# Varying an antibody Fv against a DUF4428 protein

The target was a DUF4428 domain-containing protein, and the binder was an antibody Fv.

Target sequence: MRKVYCDYCGRQAEYVDSKVIYGKSYGMMYLCRNCMAYVGVHKGTDKPLGRLANAELRCWKKRAHAVFDPLWQRGRFRGHRNAAYGWLAQKMGLPVEQTHIGMFDVAQCRKAIHIIENETRGGSSHG

Starting design: VH: QVQLVESGGGVVQPGRSLRLSCAASGFTFFFLSMHWVRQTPDRGLEWVAIIKEGGSKTFYADSVKGRFTISRDNYKNTLYLQMNSLRAEDTAVYFCAREVPFDEDDDFLDYWGQGTLVTVSS VL: DIQMTQSPSTLSASVGDRVTITCRASQSGYIIVAWYQQKPGKAPKLLIYKASNLYTGVPSRFSGSGSGTEFTLTISGLQPDDFVTYYCLQGNQHWTFGQGTKVEIK

A model of the two together, with the target as the first chain:
Amino acid sequence: MRKVYCDYCGRQAEYVDSKVIYGKSYGMMYLCRNCMAYVGVHKGTDKPLGRLANAELRCWKKRAHAVFDPLWQRGRFRGHRNAAYGWLAQKMGLPVEQTHIGMFDVAQCRKAIHIIENETRGGSSHG
Amino acid sequence: QVQLVESGGGVVQPGRSLRLSCAASGFTFFFLSMHWVRQTPDRGLEWVAIIKEGGSKTFYADSVKGRFTISRDNYKNTLYLQMNSLRAEDTAVYFCAREVPFDEDDDFLDYWGQGTLVTVSS
Amino acid sequence: DIQMTQSPSTLSASVGDRVTITCRASQSGYIIVAWYQQKPGKAPKLLIYKASNLYTGVPSRFSGSGSGTEFTLTISGLQPDDFVTYYCLQGNQHWTFGQGTKVEIK
């Protein structure tokens, strides 16, 4: 059985049908009631999408996705999500295996947004 | 079953105050972000305010900032909108709505109340 | 703020028709749209989230598409209950609704 722990308090997160919280099922989640933190799972699996997130982190992850996802959906990395994350890892100074927005904390989300906005606003320098 | 029921609407004079309530049931209210949205026939739907789960943060539309205060009582499972310095253009049906909370990039309202009418007229 | 321009404002159609409603954002960027249905005197109901995902319990005749600045709601095979008003909503940074599209029976 997969064990997932809350990133805020260290307690084991509950694996629950989201219906127990929302009154209607939106699938399974890992939930920490102590920290009001949760994360969904990959379709058809019990694998968490990333770290448990409270309200603040969820807001920052949304912002990070808003600037990053276009890069591989229709931008310079179109069709190449792994290449886009490889580029981001390089810019952030992180190992590639640790560089997914679902795994980021607030500071990492803010840094990623800053990097991506500067790169897209200012354009690439020559040579 | 998920239910949201607004109350507290009525007719008030410009410059007066009014407090709206939204009673929530059928879900764990504490864990969900809650919104107020208003509607008029000529302007359609307009977002007014959000209070994040637990009450951690609030945000307002520019048209109401400084005049309206969103709040929640998590023991009573009730959302509030305190409306001060009311203007004729605040006349609308006011809905409470809850945010879809599951996907980290989903910010959509899945359940709405029936609405309560606020009329601001002299 | 991002403005959402919805078109057409009014659409005349017959039962069984296929109709398309468009929402256009005023600014470029990453925009995610939801679609709502509203019957007279009732609250809006969610149909589509994240531009193209069908909300649970919504009939399969409803579909959404689009990216960038242009998004569409398509109703394939209009039913009598579908002759109501539709709104788009975007919630990236600020929450903005389109002006609405009333679908009327021809």
């Amino acid at each position: 059985m997969r064990k997932v722990y809350c990133d805020y308090c260290g307690r084991q997160a509950e694996y629950v049908d989201s219906k127990v919280i929302y009154g209607k099922s939106y699938g399974m989640m890992y939930l920490c009631r102590n920290c009001m933190a949760y994360v969904g799972v990959h379709k058809g699996t019990d694998k968490p999408l990333g770290r448990l997130a409270n309200a603040e982190l969820r807001c920052w992850k949304k912002r990070a996705h808003a600037v990053f996802d276009p890069l591989w959906q229709r931008g310079r990395f179109r069709g190449h999500r792994n290449a886009a994350y490889g580029w981001l890892a390089q810019k952030m100074g992180l190992p590639v295996e640790q560089t997914h927005i679902g795994m980021f904390d607030v500071a990492q989300c803010r840094k990623a947004i800053h990097i991506i906005e500067n790169e897209t606003r200012g354009g690439s320098s020559h040579g | 079953q998920v239910q949201l029921v607004e109350s507290g609407g009525g007719v008030v004079q410009p410059g007066r105050s009014l407090r709206l309530s939204c009673a929530a049931s059928g879900f764990t209210f504490f864990f969900l972000s809650m919104h107020w949205v208003r509607q008029t026939p000529d302007r359609g739907l307009e977002w007014v305010a959000i209070i994040k789960e637990g009450g951690s943060k609030t945000f307002y539309a520019d048209s109401v900032k400084g005049r309206f205060t969103i709040s929640r009582d998590n023991y009573k499972n009730t959302l509030y909108l305190q409306m001060n310095s009311l203007r004729a253009e605040d006349t609308a049906v006011y809905f409470c709505a809850r945010e879809v909370p599951f996907d980290e990039d989903d910010d959509f309202l899945d359940y709405w109340g029936q609405g309560t009418l606020v009329t601001v007229s002299s | 703020d991002i403005q959402m321009t919805q078109s057409p404002s009014t659409l005349s159609a017959s039962v069984g028709d296929r109709v398309t409603i468009t929402c256009r954002a005023s600014q470029s960027g990453y925009i995610i749209v939801a679609w709502y249905q509203q019957k007279p005197g009732k609250a809006p109901k969610l149909l589509i989230y994240k531009a193209s995902n069908l909300y649970t319990g919504v009939p399969s005749r409803f579909s959404g598409s689009g990216s960038g600045t242009e998004f569409t709601l398509t109703i394939s095979g209009l039913q009598p209950d579908d002759f109501v008003t539709y709104y788009c909503l975007q919630g990236n940074q600020h929450w903005t609704f389109g002006q609405g599209t009333k679908v009327e029976i021809k």

The target's site combined an aromatic and hydrophobic patch (I21, Y22, Y26, M36, Y38) with a helical stretch rich in basic residues (R58, K61, K62, R63). Binder residues are labelled heavy or light, and all others belong to the target. Numbering is sequential along each chain. All structures and binding effects were predicted rather than measured, and may be mistaken.

## 1. Heavy F27M, heavy L32D and light Y30L

Combining heavy F27M, heavy L32D and light Y30L was predicted to impair binding relative to the starting design. Heavy F27 and heavy L32 had both rested against Y22, while light Y30 lay against A66 and D69. The variant could not be placed reliably. Losing two rings and putting a charge beside Y22 may have weakened the fit, but no mutation could be singled out.

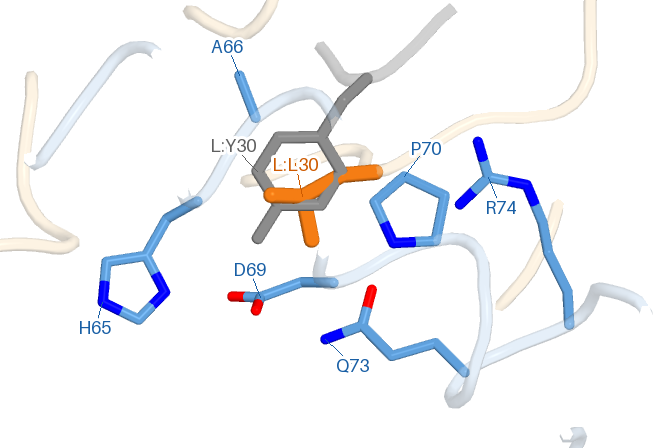
Light Y30L near target A66, D69 and P70, with the old side chain gray, the new one orange and target residues blue. Throughout, dashed lines are the polar contacts of just the one model drawn; the text counts only contacts that most of the models share.

## 2. Heavy F27M, T28S and F31L

With heavy F27M, T28S and F31L, predicted affinity was lower. In this first heavy loop, heavy F27 had touched Y22, heavy T28 had shared a backbone hydrogen bond with I21, and heavy F31 had nestled against I21, L31 and M36. No dependable binding mode emerged. Together, the smaller side chains perhaps covered the hydrophobic patch less well.

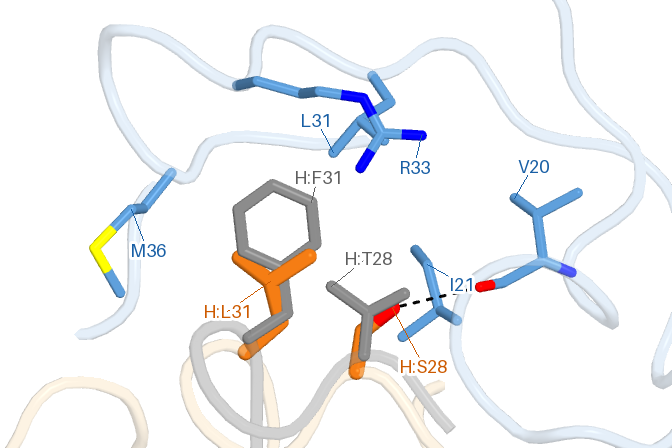
Heavy F31L and T28S near target I21, L31 and M36.

## 3. Heavy E53P

Heavy E53P left predicted binding about the same. Proline kept the contact with A55 but lost the salt bridge to R58, and heavy F31 gained a contact with Y38. The salt bridge therefore seemed dispensable, although the new contact may have compensated. The mutation was not kept.

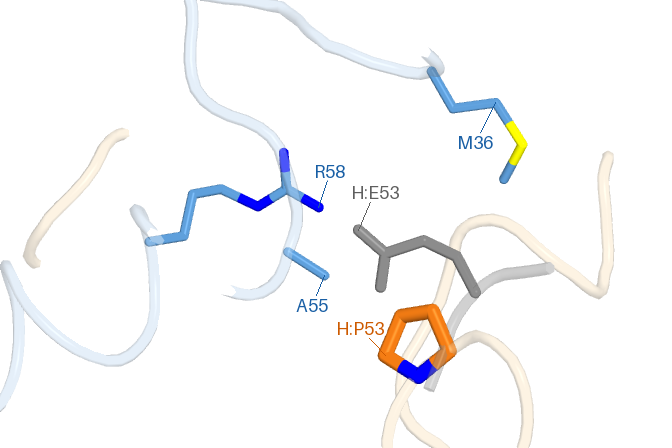
Heavy E53P near target A55 and R58.

## 4. Heavy P101L, F102Y and D110I

Heavy P101L, F102Y and D110I, all in the third heavy loop, were together predicted to impair binding. Heavy P101 had touched Y22, while heavy F102 and heavy D110 met Y26, the aspartate through a hydrogen bond. An isoleucine side chain cannot make that bond, which may have contributed, but the variant's placement was too uncertain to tell.

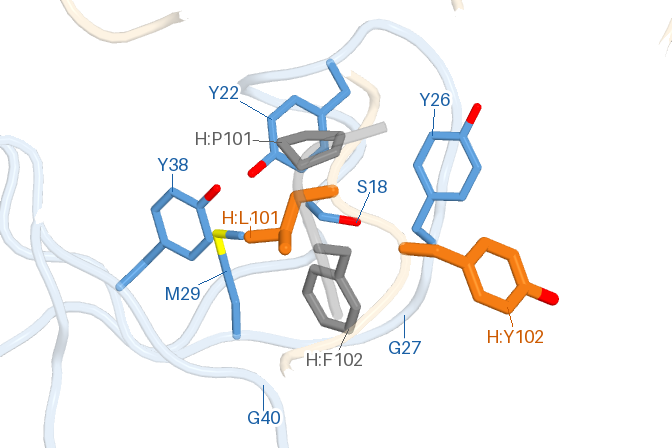
Heavy F102Y and P101L, laid onto the earlier design's pose, near target Y22, Y26 and Y38.

## 5. Heavy T28Y

Heavy T28Y made no clear difference to predicted affinity and was set aside. Tyrosine retained the contact and backbone hydrogen bond with I21 and also reached M36. A bond between backbones can survive a change of side chain, and the extra reach apparently added little.

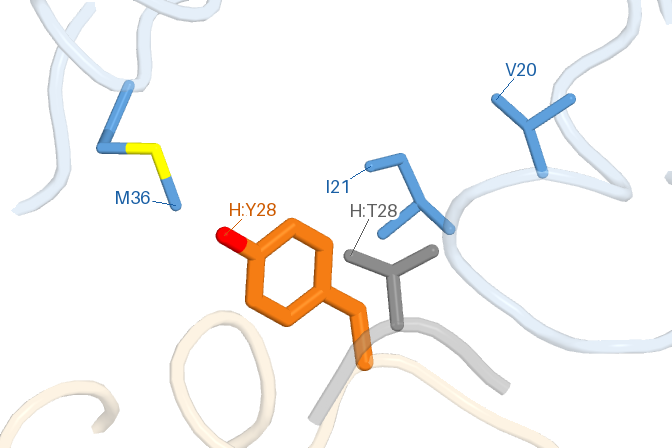
Heavy T28Y near target V20, I21 and M36.

## 6. Heavy F31N and E53K

For heavy F31N with E53K, predicted affinity was lower, and no trustworthy complex was obtained. Asparagine put a polar group where a ring had met I21, L31 and M36. Lysine reversed the charge that had paired with R58. Either poorer hydrophobic contact or charge repulsion could have been responsible.

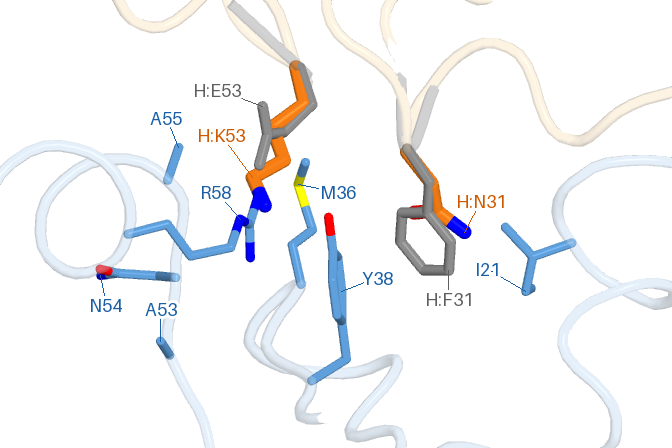
Heavy E53K and F31N, laid onto the earlier design's pose, near target I21, M36 and R58.

## 7. Heavy F102G

After heavy F102G, predicted binding was essentially unchanged. The ring had leaned on Y26, whereas glycine made no lasting contact. Elsewhere, heavy D105 reached K61 and heavy Y111 left K24. The ring appeared unnecessary in this version of the loop, but without a gain the mutation was not adopted.

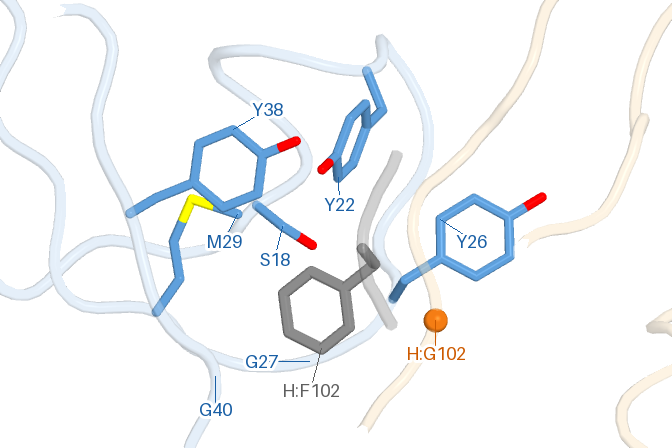
Heavy F102G near target Y22, Y26 and Y38.

## 8. Heavy R98L, heavy Y111L and light G29L

The mutations heavy R98L, heavy Y111L and light G29L were predicted to impair binding. Heavy R98 had lain against Y22 and hydrogen-bonded to its backbone, heavy Y111 had met K24, and light G29 had only grazed R74. The new contacts could not be established. Leucine's inability to replace the arginine's hydrogen bond was one possible cause. The starting design remained the best so far.

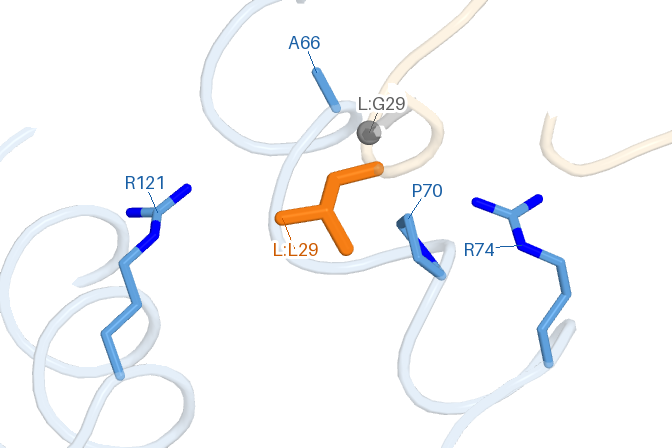
Light G29L near target P70 and R74.

## 9. Heavy P101G

Heavy P101G was predicted to improve binding and gave the best design so far. Proline had touched Y22, whereas glycine hydrogen-bonded to Y38 through its backbone. Neighbouring heavy F102 gained both a contact and a backbone hydrogen bond with Y22, and heavy F31 reached Y38. Glycine is flexible and has the backbone NH that proline lacks, which probably helped the loop settle among the target's tyrosines.

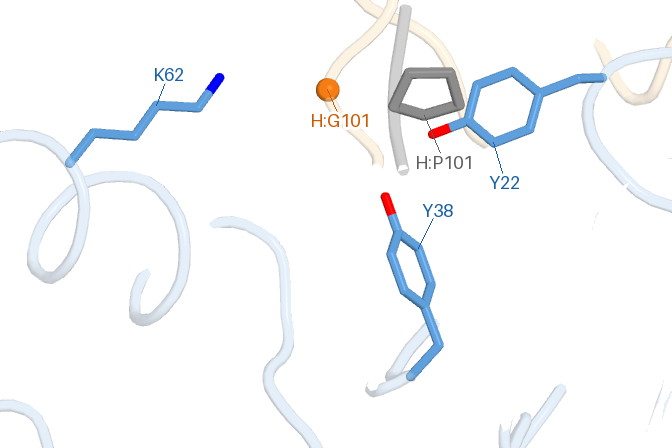
Heavy P101G near target Y22, Y38 and K62.

## 10. Heavy V100G and E104D

Adding heavy V100G and E104D lowered predicted affinity. Valine had sat against Y26, while glycine merely brushed K62. The shorter heavy D104 still touched K61 and H65 but lost the respective salt bridge and hydrogen bond. Heavy G101 gained a backbone bond to Y22 as heavy F102 lost its own. Heavy D110 also lost its bond to Y26, and heavy F31 left Y38. These scattered losses suggested that the loop had shifted.

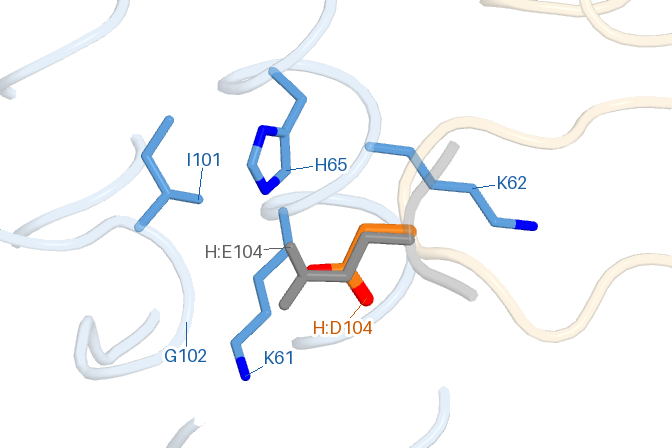
Heavy E104D near target K61, K62 and H65.

## 11. Heavy D107S

With heavy D107S, predicted affinity was higher, and the mutation joined heavy P101G. Aspartate had formed a salt bridge with K62, but serine made no persistent contact, and heavy E99 lost its bridge to K62 too. The contacts did not explain the gain. Less charge crowding within this very acidic loop was one possibility.

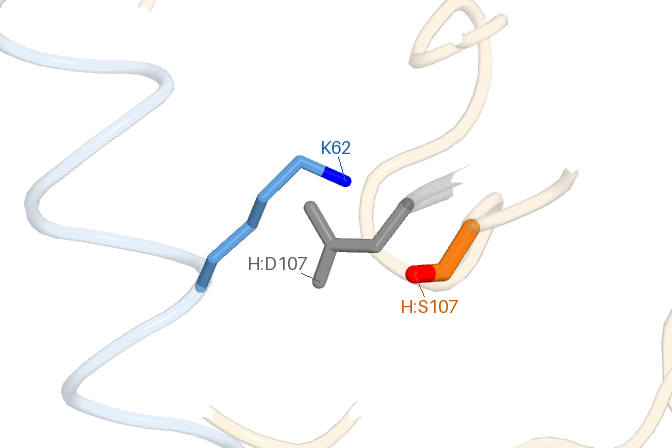
Heavy D107S near target K62.

## 12. Heavy E53P and E104D

Heavy E53P with E104D was predicted to bind about as well as the best design so far, and neither was kept. Proline again held A55 without bridging to R58. Heavy D104 still touched K61 but gave up that salt bridge and the contacts with H65. It gained a backbone hydrogen bond with K62, while heavy D106 lost one. This tolerance pointed to heavy V100G as the likelier problem in variant 10, although the backgrounds differed.

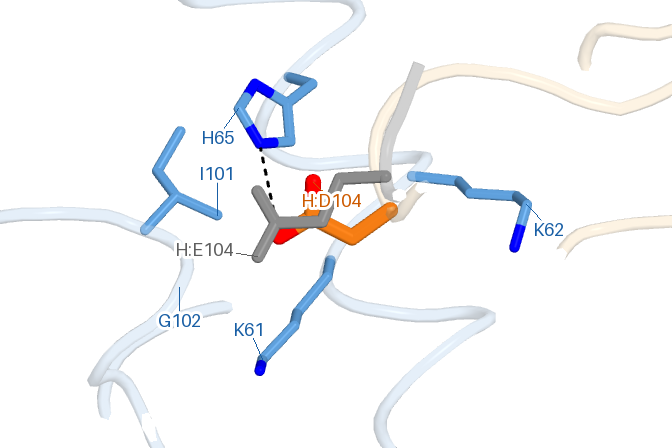
Heavy E104D beside target K61, K62 and H65.

## 13. Heavy E53D

Heavy E53D had little effect on predicted affinity and was not retained. The shorter acid preserved both the contact with A55 and the salt bridge to R58, consistent with a neutral exchange.

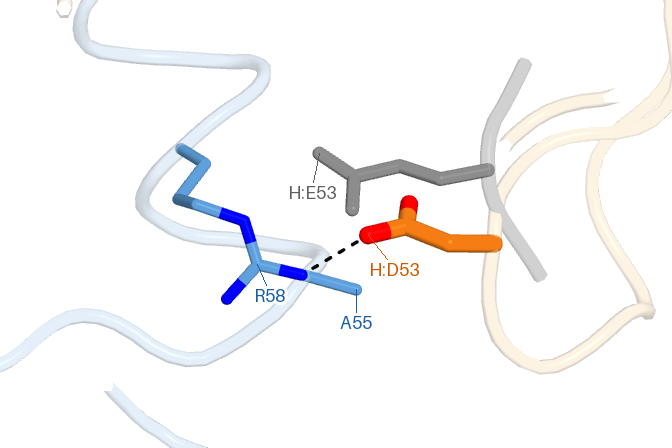
Heavy E53D near target A55 and R58.

## 14. Light Y55V

Light Y55V was predicted to impair binding. Tyrosine had lain against K24 and Y26 and hydrogen-bonded to the latter, whereas valine scarcely reached K24. Heavy D110 and light Y49 gained contacts with Y26, but light Y30 left A66 and P70, and heavy D106 lost its backbone bond to K62. Valine presumably lacked the reach and hydroxyl that suited this position.

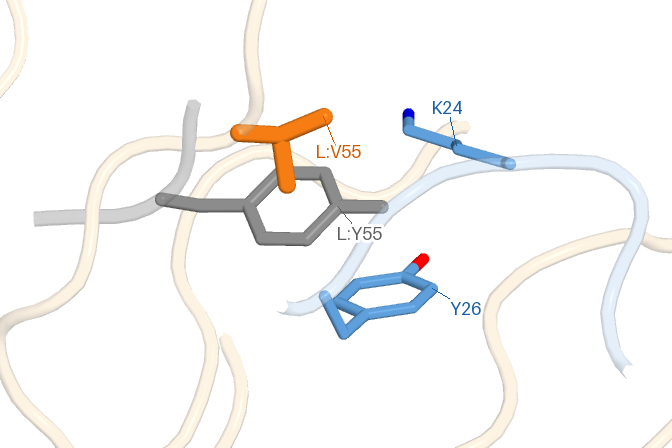
Light Y55V near target K24 and Y26.

## 15. Heavy D105S and light N92Y

Pairing heavy D105S with light N92Y raised predicted affinity, and both were carried forward. Serine met H65 where aspartate had lacked a stable partner. Tyrosine lay against R63 and A66, while asparagine had only skimmed A66. Light Y55 ceased resting on K24. Better coverage of the helix or reduced loop charge may have helped, but neither mutation was tested alone.

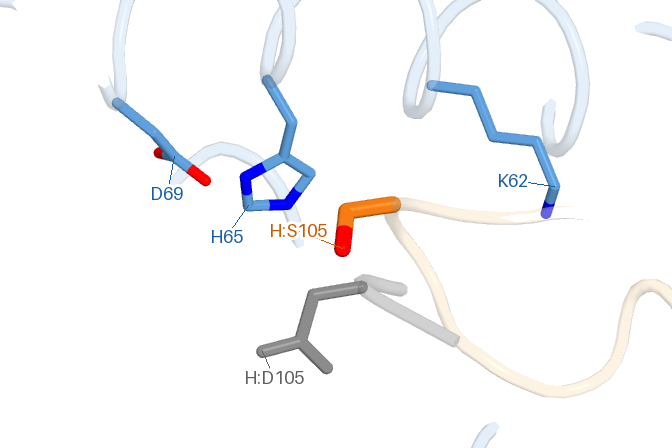
Heavy D105S near target K62, H65 and D69.

## 16. Heavy T28L, heavy F30S and light I32L

Together, heavy T28L, heavy F30S and light I32L were predicted to improve binding, and all were kept. Heavy L28 preserved the interactions with I21 and exchanged threonine's hydrogen bond to the V20 backbone for nonpolar contact with V20. Heavy S30 largely gave up the old ring's contact with M36, and light residue 32 had no consistent target contact before or after. Light Y55 returned to K24. Leucine plausibly suited the hydrophobic patch, though its contribution was not isolated.

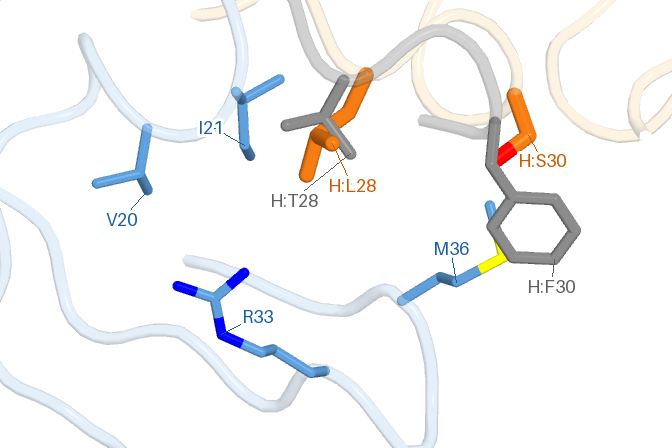
Heavy T28L and F30S near target V20, I21 and M36.

## The final design and what the predictions favored

Variant 16 was the overall best, with predicted binding far better than at the start. It carried heavy T28L, F30S, P101G, D105S and D107S, plus light I32L and N92Y.

Final design: VH: QVQLVESGGGVVQPGRSLRLSCAASGFLFSFLSMHWVRQTPDRGLEWVAIIKEGGSKTFYADSVKGRFTISRDNYKNTLYLQMNSLRAEDTAVYFCAREVGFDESDSFLDYWGQGTLVTVSS VL: DIQMTQSPSTLSASVGDRVTITCRASQSGYILVAWYQQKPGKAPKLLIYKASNLYTGVPSRFSGSGSGTEFTLTISGLQPDDFVTYYCLQGYQHWTFGQGTKVEIK

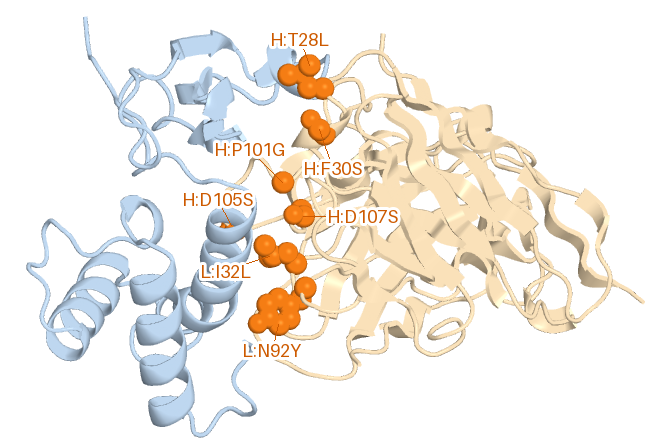
The final complex, with the target pale blue, the binder pale orange and side chains that differ from the start as orange spheres.

In the confidently modelled final interface, heavy F27, L32 and R98 met target Y22, while heavy V100, F108 and D110 met target Y26. Heavy F102 touched both tyrosines as well as S18, M29, Y38 and G40, although its ring had seemed dispensable before heavy P101G. Along the helix, heavy E104 engaged K61 and H65, and light Y30 and light Y92 covered A66.

Single mutations gave the clearest guidance: the predictions favored glycine over proline at heavy 101, serine over aspartate at heavy 107, and tyrosine over valine at light 55. Grouped mutations gave more tentative support for leucine at heavy 28, serine at heavy 105, and aromatic side chains at heavy 27, heavy 31 and light 92. The salt bridges from heavy 53 and heavy 104 appeared optional. Overall, the predictions favored hydrophobic contact and hydrogen bonds around I21, Y22 and Y26, with a flexible, less acidic third heavy loop. They argued against stripping several of those contacts at once, or keeping an acid merely because the target's helix was basic.